The binder covers a surface of bacterial glutaredoxin that combines exposed aromatic side chains, loop backbone open to hydrogen bonding and a rim of charged residues. All structures and binding changes described here are computed predictions, and none is measured.

Target sequence: MSDVQQRIDQLVKSHDIVLFMKGTASFPMCGFSGRAVQILKACGVDPKSVVTVNVLDDPEIRQGIKEYSNWPTIPQLYVRGEFIGGSDIMMEMYESGELQRLLGTPTA

Starting minibinder, 89 residues: ESERARWVRRQRREFRDSPAIQRQLDKVEAVVNQIDRAVELHGIDVDYLADSPLEVQLHRELARLLRLINRYFRRNPERRGRFGRFRFR

Co-folded model of the target and the binder:
Amino acid sequence: MSDVQQRIDQLVKSHDIVLFMKGTASFPMCGFSGRAVQILKACGVDPKSVVTVNVLDDPEIRQGIKEYSNWPTIPQLYVRGEFIGGSDIMMEMYESGELQRLLGTPTA
Amino acid sequence: ESERARWVRRQRREFRDSPAIQRQLDKVEAVVNQIDRAVELHGIDVDYLADSPLEVQLHRELARLLRLINRYFRRNPERRGRFGRFRFR
């Protein structure tokens, strides 16, 4: 149980919505991370309720989150401690209404 | 050999009993190989690769793979390890 794995586990289990991304919600650094932010906004999620983690600021977190999830890319969305997916999965779930139901927000 | 290629090989071993996952891993691997070739041949900056057609295709094929993996774990719940469980099936 590495220190970074324990930090990630605590973080994703302590908050309803955690998004690991490149950049910040105000300044995404890749299109996939920006799209993930836009999808959450489209769901009607209060921005203050989303914990965002900029993996570009912390190489241990960037590698650690890939090991934690056994998933090779960023962004990664966690809801109530469960790994949901990246921006393509989020878009599919948004289009079907499943993401909104998961997050507890009105469907668009 | 890239970290992405090593990751693909691990998934092939993990899911060797699923022909559907193996076929999807073929598609993922094809894209990984194209990315690795482009990086080796042209020294493409990681930031340049972001949002490139190859990176877009990789994310698309990975999303399809994750859906298949979730279906696999629905049928084989005793084998679920580090992969999370998607709520939609």

The binder's third helix lies across target F32, W71, P72 and I89. Its first helix brings W7 against target W71 and P72, and its tail reaches target E82 and F83. Each design is made from the running best, initially this starting sequence.

R87L replaces a tail arginine that forms a salt bridge with target E82. With it introduced, predicted affinity holds about steady, and the edit is set aside. The leucine finds no stable partner. A new salt bridge from binder D47 to target K66 may offset the lost one.

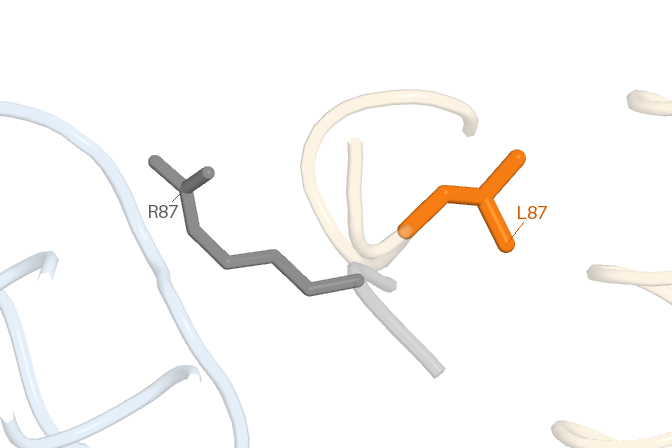
R87L, with the old side chain gray and the new one orange; target residues, blue in the close-ups, are too distant to appear here. The close-ups each come from a single predicted structure, whose polar contacts are dashed; the description keeps to bonds found in a majority of the models.

R60H/F86N changes a third-helix arginine whose backbone hydrogen-bonds to target D88 and a tail phenylalanine resting on target F83. Put simply, the binder is predicted to stick much as before, and neither edit is kept. H60 adds a side-chain hydrogen bond to D88, while N86 loses its hold, so the effects may cancel.

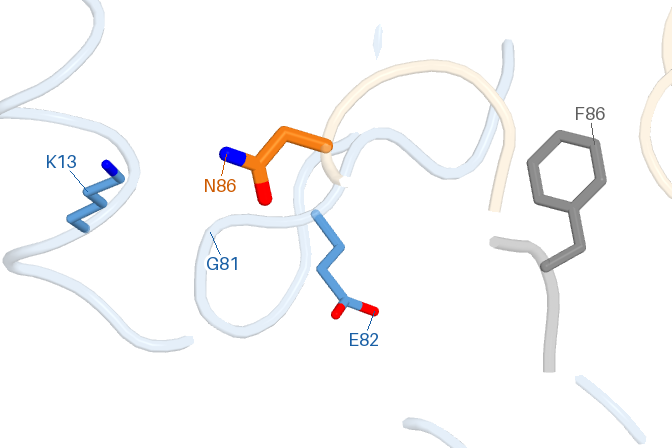
F86N near target K13, G81 and E82.

E3A/L62F/F83L/R87E alters a hydrogen bond to target Q63, packing against W71 and P72, packing against N70 and the E82 salt bridge, respectively. This binder is predicted to engage less tightly than the running best and is dropped. It cannot be placed reliably on the target. Crowding at binder position 62 or repulsion between E87 and target E82 could contribute.

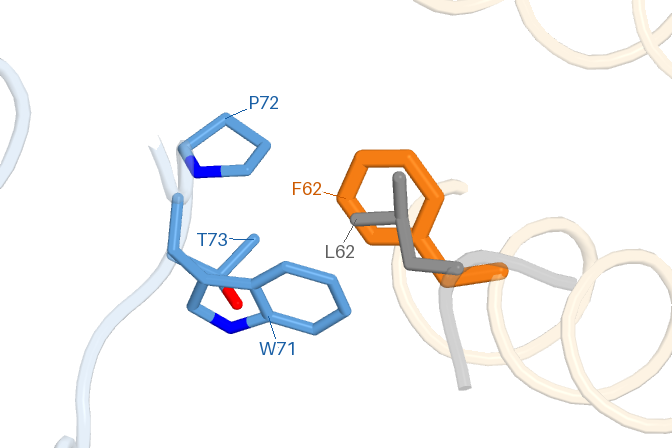
L62F with target W71, P72 and T73.

W7V/V56Y/H59F/L62W changes the central helical contacts: W7 and L62 lie against target W71 and P72, and V56 and H59 against target F32. The predicted outcome is a large loss of affinity, and the edits are discarded. No dependable binding arrangement emerges. Shrinking W7 while enlarging third-helix residues plausibly spoils the fit, though no single edit can be blamed.

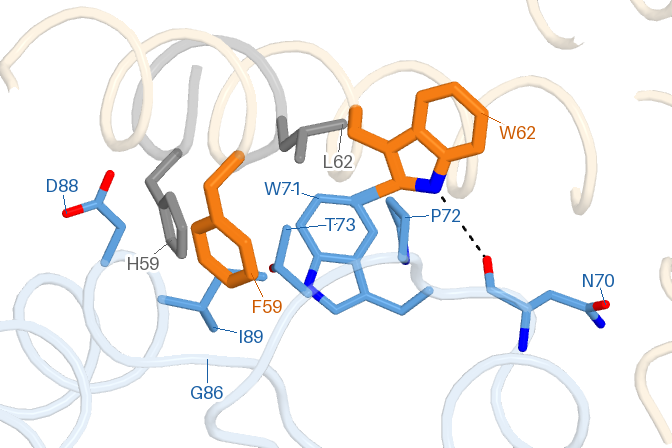
H59F and L62W among target W71, P72, T73, D88 and I89.

R60K exchanges the arginine whose backbone bonds to target D88. Modelled affinity stays about level, so the running best stands. The lysine only grazes D88, suggesting that this contact contributes little.

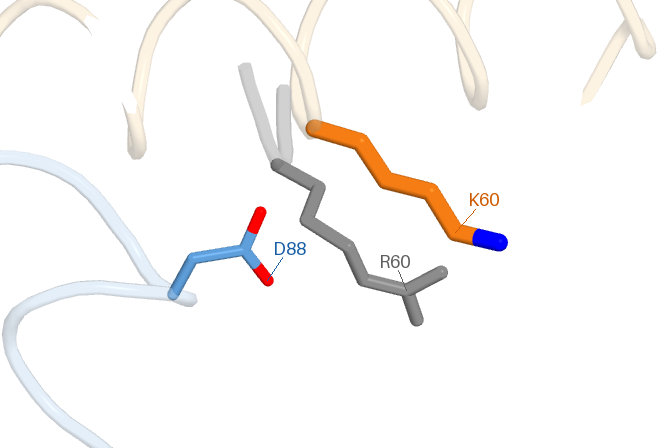
R60K beside target D88.

W7S/L62Y replaces two residues touching target W71 and P72, of which W7 also bonds to the target's N70 backbone. The pair is predicted to make the binder stick less tightly and is not kept. The binding position becomes uncertain. Serine is probably too small to replace the indole, and tyrosine may not fit the leucine's space.

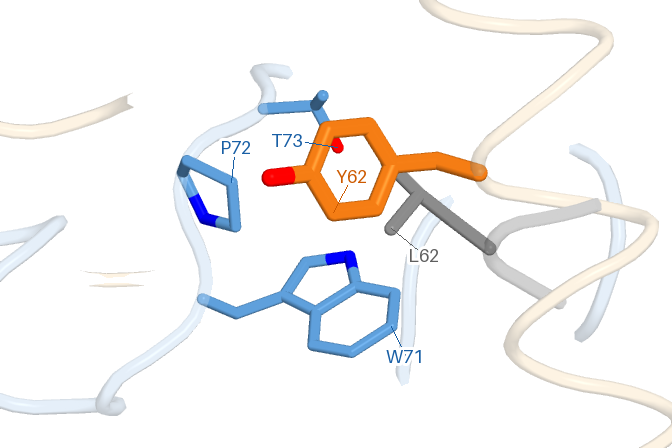
L62Y with target W71, P72 and T73.

D51L/E55W/F83R/R85K changes residues that, in order, bond to the target's G31 backbone, lean on its F32, lean on its N70 and brush its E82 and F83. This binder is predicted to engage far less tightly than the running best and is dropped. Without a trustworthy pose the cause is unclear, although leucine cannot make the aspartate's hydrogen bond.

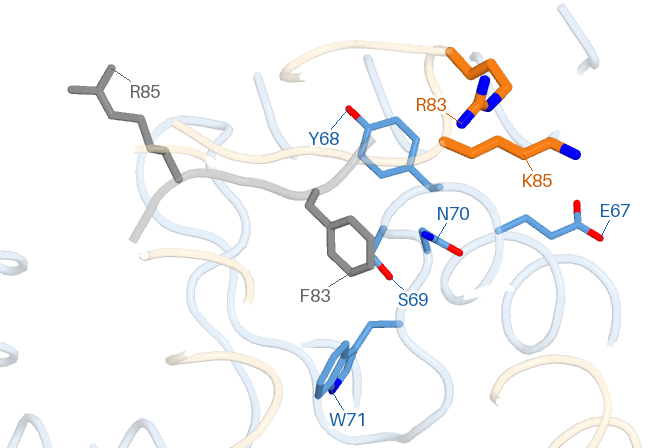
R85K and F83R near target E67, Y68, S69, N70 and W71.

L66Y/F86Y edits a third-helix leucine touching target W71 and the tail ring touching target F83. The predicted outcome is essentially unchanged affinity, and neither edit is kept. Y66 additionally reaches target I89 and bonds to the I84 backbone, while Y86 adds target W71. The cost of burying polar hydroxyls may offset these contacts.

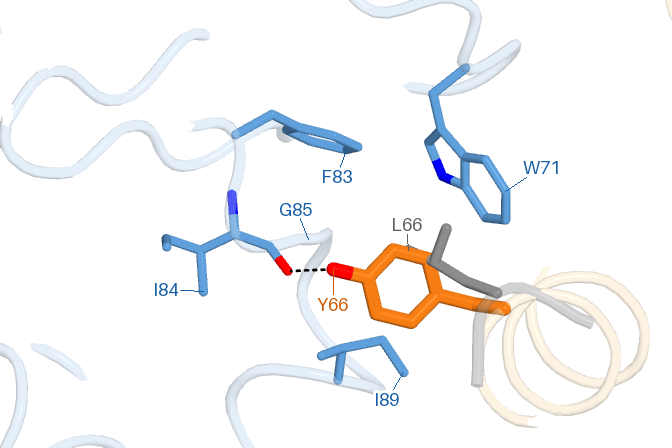
L66Y among target W71, F83, I84, G85 and I89.

F86W enlarges the tail ring that rests on target F83. With it introduced, predicted affinity rises, and this becomes the running best. W86 contacts both target W71 and F83 and hydrogen-bonds to the S69 backbone, while binder R87 gains a backbone bond to target F83. Tyrosine reaches the same rings without a gain, albeit alongside L66Y, so the indole's broader face and NH donor are the likely advantage.

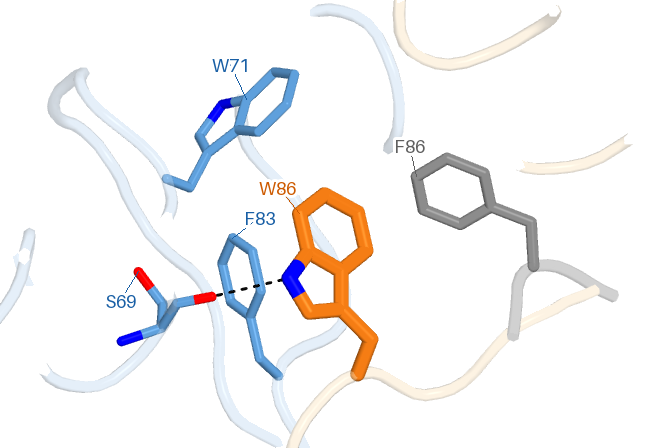
F86W with target S69, W71 and F83.

A38V changes a second-helix alanine with no lasting target contact. Put simply, it is predicted to make the binder stick more tightly, and it is carried forward. The valine also stays clear of the target, and binder D47 and Y48 lose interactions, so the contacts do not explain the gain.

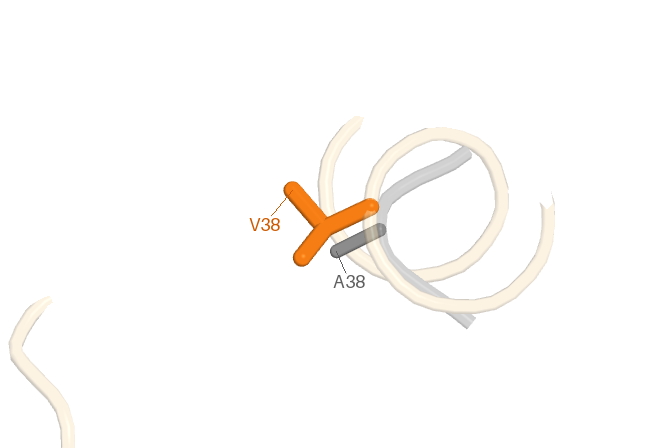
A38V, with no target residue close enough to draw.

R89N replaces the terminal arginine, which forms salt bridges with target E92 and E98 and lies against M93. This binder is expected to engage about as tightly as the running best, which stays. N89 has no regular partner, suggesting that these salt bridges at the chain end add little, perhaps because water competes for them.

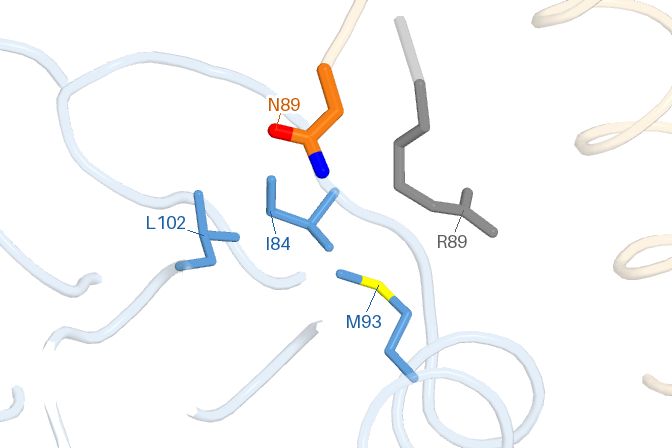
R89N near target I84, M93 and L102.

D51S shortens the loop aspartate that sits against target C30 and bonds to the G31 backbone. The predicted outcome is a large loss of affinity, so D51 stays. Serine maintains neither contact. Target G31 begins a helix, where free backbone NH groups favor a negative partner, and serine probably lacks both the reach and the charge.

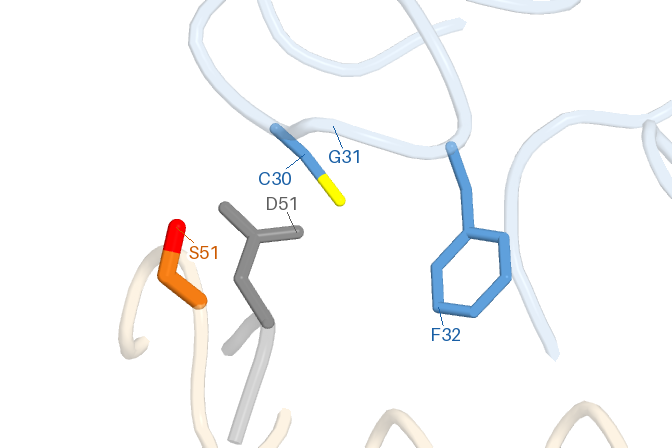
D51S with target C30, G31 and F32.

V46E/R87F changes a loop valine with no settled contact and the tail arginine, which now lies along target E82, I84 and L102 and forms a salt bridge with E82. Computed affinity rises, and both edits join the running best. F87 gives up the salt bridge but retains the packing and the backbone bond to target F83, while E46 skims target R62 and K66. A ring may suit the partly hydrophobic patch, and glutamate the positive rim, but their shares cannot be separated.

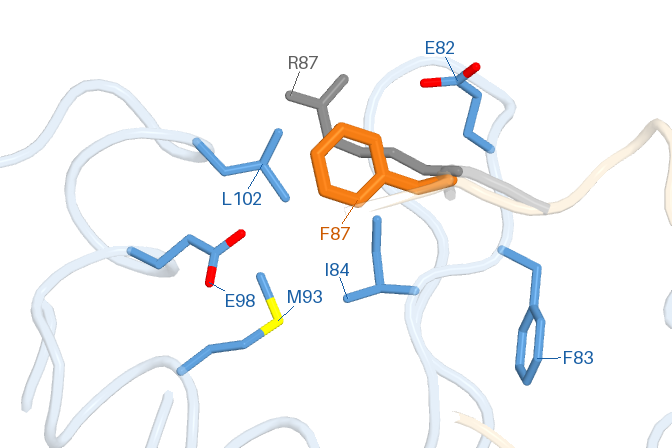
R87F among target E82, F83, I84 and L102.

A50W/L62I edits a loop alanine just within reach of target C30 and the leucine seated on target W71, P72 and T73. The binder is predicted to stick far less tightly, and the pair is dropped. W50 contacts target K22, M29, C30 and L56, but I62 loses T73, and binder R60, L66 and R67 also lose contacts. Either the bulky indole or the branched isoleucine may unseat the third helix.

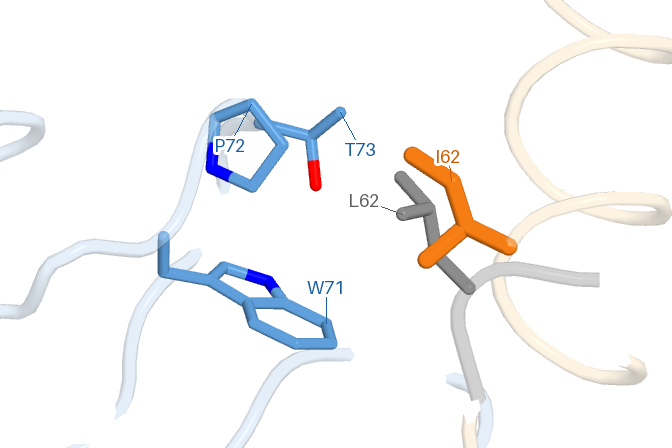
L62I with target W71, P72 and T73.

D47N/E55P/R60M/F87K alters, respectively, salt bridges to target K22 and R62, contact with F32, the backbone bond to D88 and packing along E82, I84 and L102. This binder is predicted to engage far less tightly than the running best and is discarded. P55 and M60 preserve their contacts, but N47 loses the salt bridges, K87 loses the packing, and binder D51 no longer bonds to target G31. Any of these losses, or proline straining the helix, could be responsible.

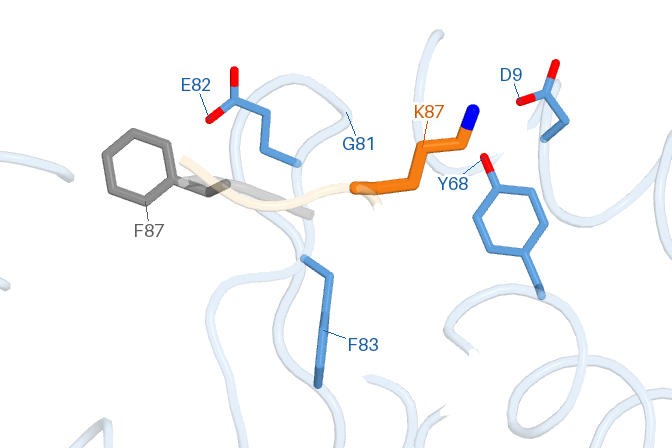
F87K near target D9, Y68, G81, E82 and F83.

V56I/F88I changes a third-helix valine against target F32 and a tail phenylalanine with no persistent contact. The predicted outcome is a gain of affinity, and both are carried forward. I56 still meets F32, and I88 remains unengaged. The extra carbon at 56 may improve the fit, though the contacts are unchanged and neither edit is tested alone.

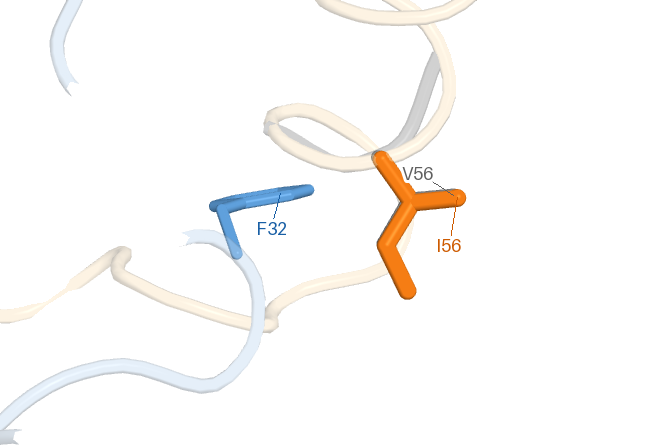
V56I beside target F32.

D51S/R85W replaces the aspartate at target C30 and G31 and a tail arginine that rests on target Y68 and shares a backbone bond with target F83. With these introduced, predicted affinity falls sharply, and the running best stands. W85 shifts to target N70 and W71, while S51 only brushes G31 and F32. The earlier result for D51S alone suggests it could account for the loss.

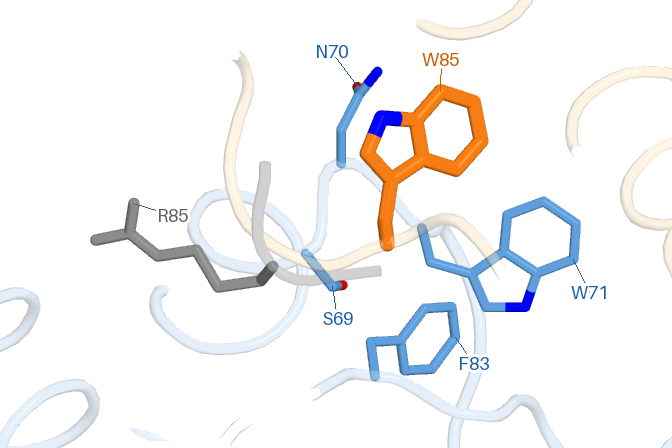
R85W with target S69, N70, W71 and F83.

I21V/A30S/L66Q/F73I changes three helical residues without stable target contacts, plus L66, which touches target W71, F83 and I89. The set is predicted to make the binder stick more tightly and is kept. Q66 retains W71 and I89 and bonds to the target's I84 backbone, while the other three remain unengaged. That bond may help, but Y66 makes it too in a design with no gain, so changes within the binder's fold may matter as well.

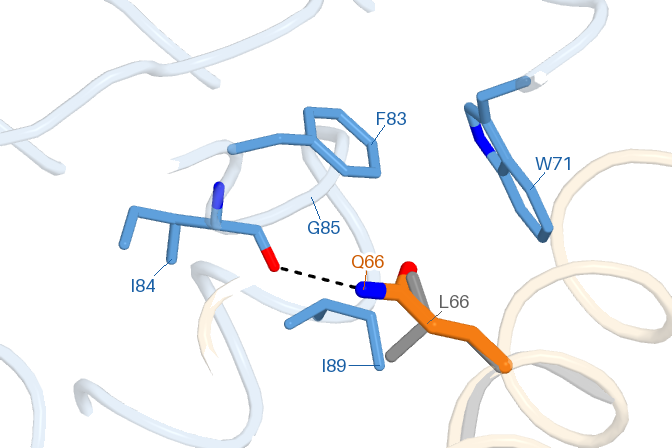
L66Q among target W71, F83, I84, G85 and I89.

The overall best carries I21V/A30S/A38V/V46E/V56I/L66Q/F73I/F86W/R87F/F88I. Its interface is modelled with confidence, and it is predicted to bind far better than the start.

Its sequence: ESERARWVRRQRREFRDSPAVQRQLDKVESVVNQIDRVVELHGIDEDYLADSPLEIQLHRELARLQRLINRYIRRNPERRGRFGRWFIR

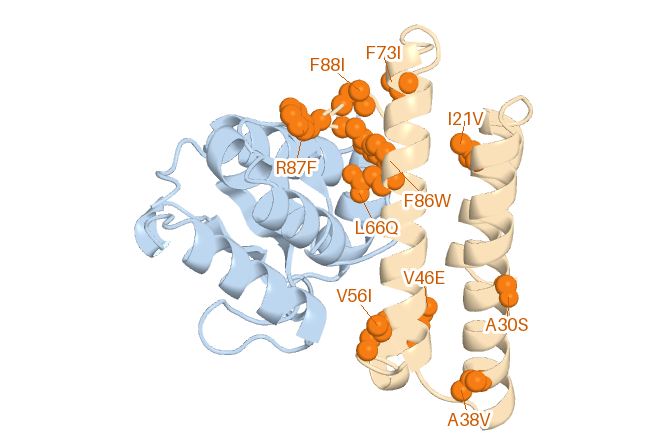
The whole final complex, with the target pale blue, the binder pale orange and side chains that differ from the start as orange spheres.

The predictions most clearly favor aspartate at binder position 51, facing the target's G31 backbone, and tryptophan at 86, spanning target W71 and F83 and bonding to S69. Single edits support both, as they do valine at 38, whose benefit is unexplained. Combined edits more tentatively favor keeping binder W7 and L62 against target W71 and P72, H59 against F32 and T73, and D47 beside K22 and R62. They also point to isoleucine at 56 on target F32, phenylalanine at 87 on I84 and L102, and glutamine at 66 near the I84 backbone.

Binder positions 60 and 89 tolerate some change. The edits to avoid are removing the carboxylate at 51 and, less certainly, shrinking W7 or putting an aromatic or beta-branched residue at 62. Extra packing elsewhere does not rescue predicted affinity in designs that lose contacts at 51 or 62.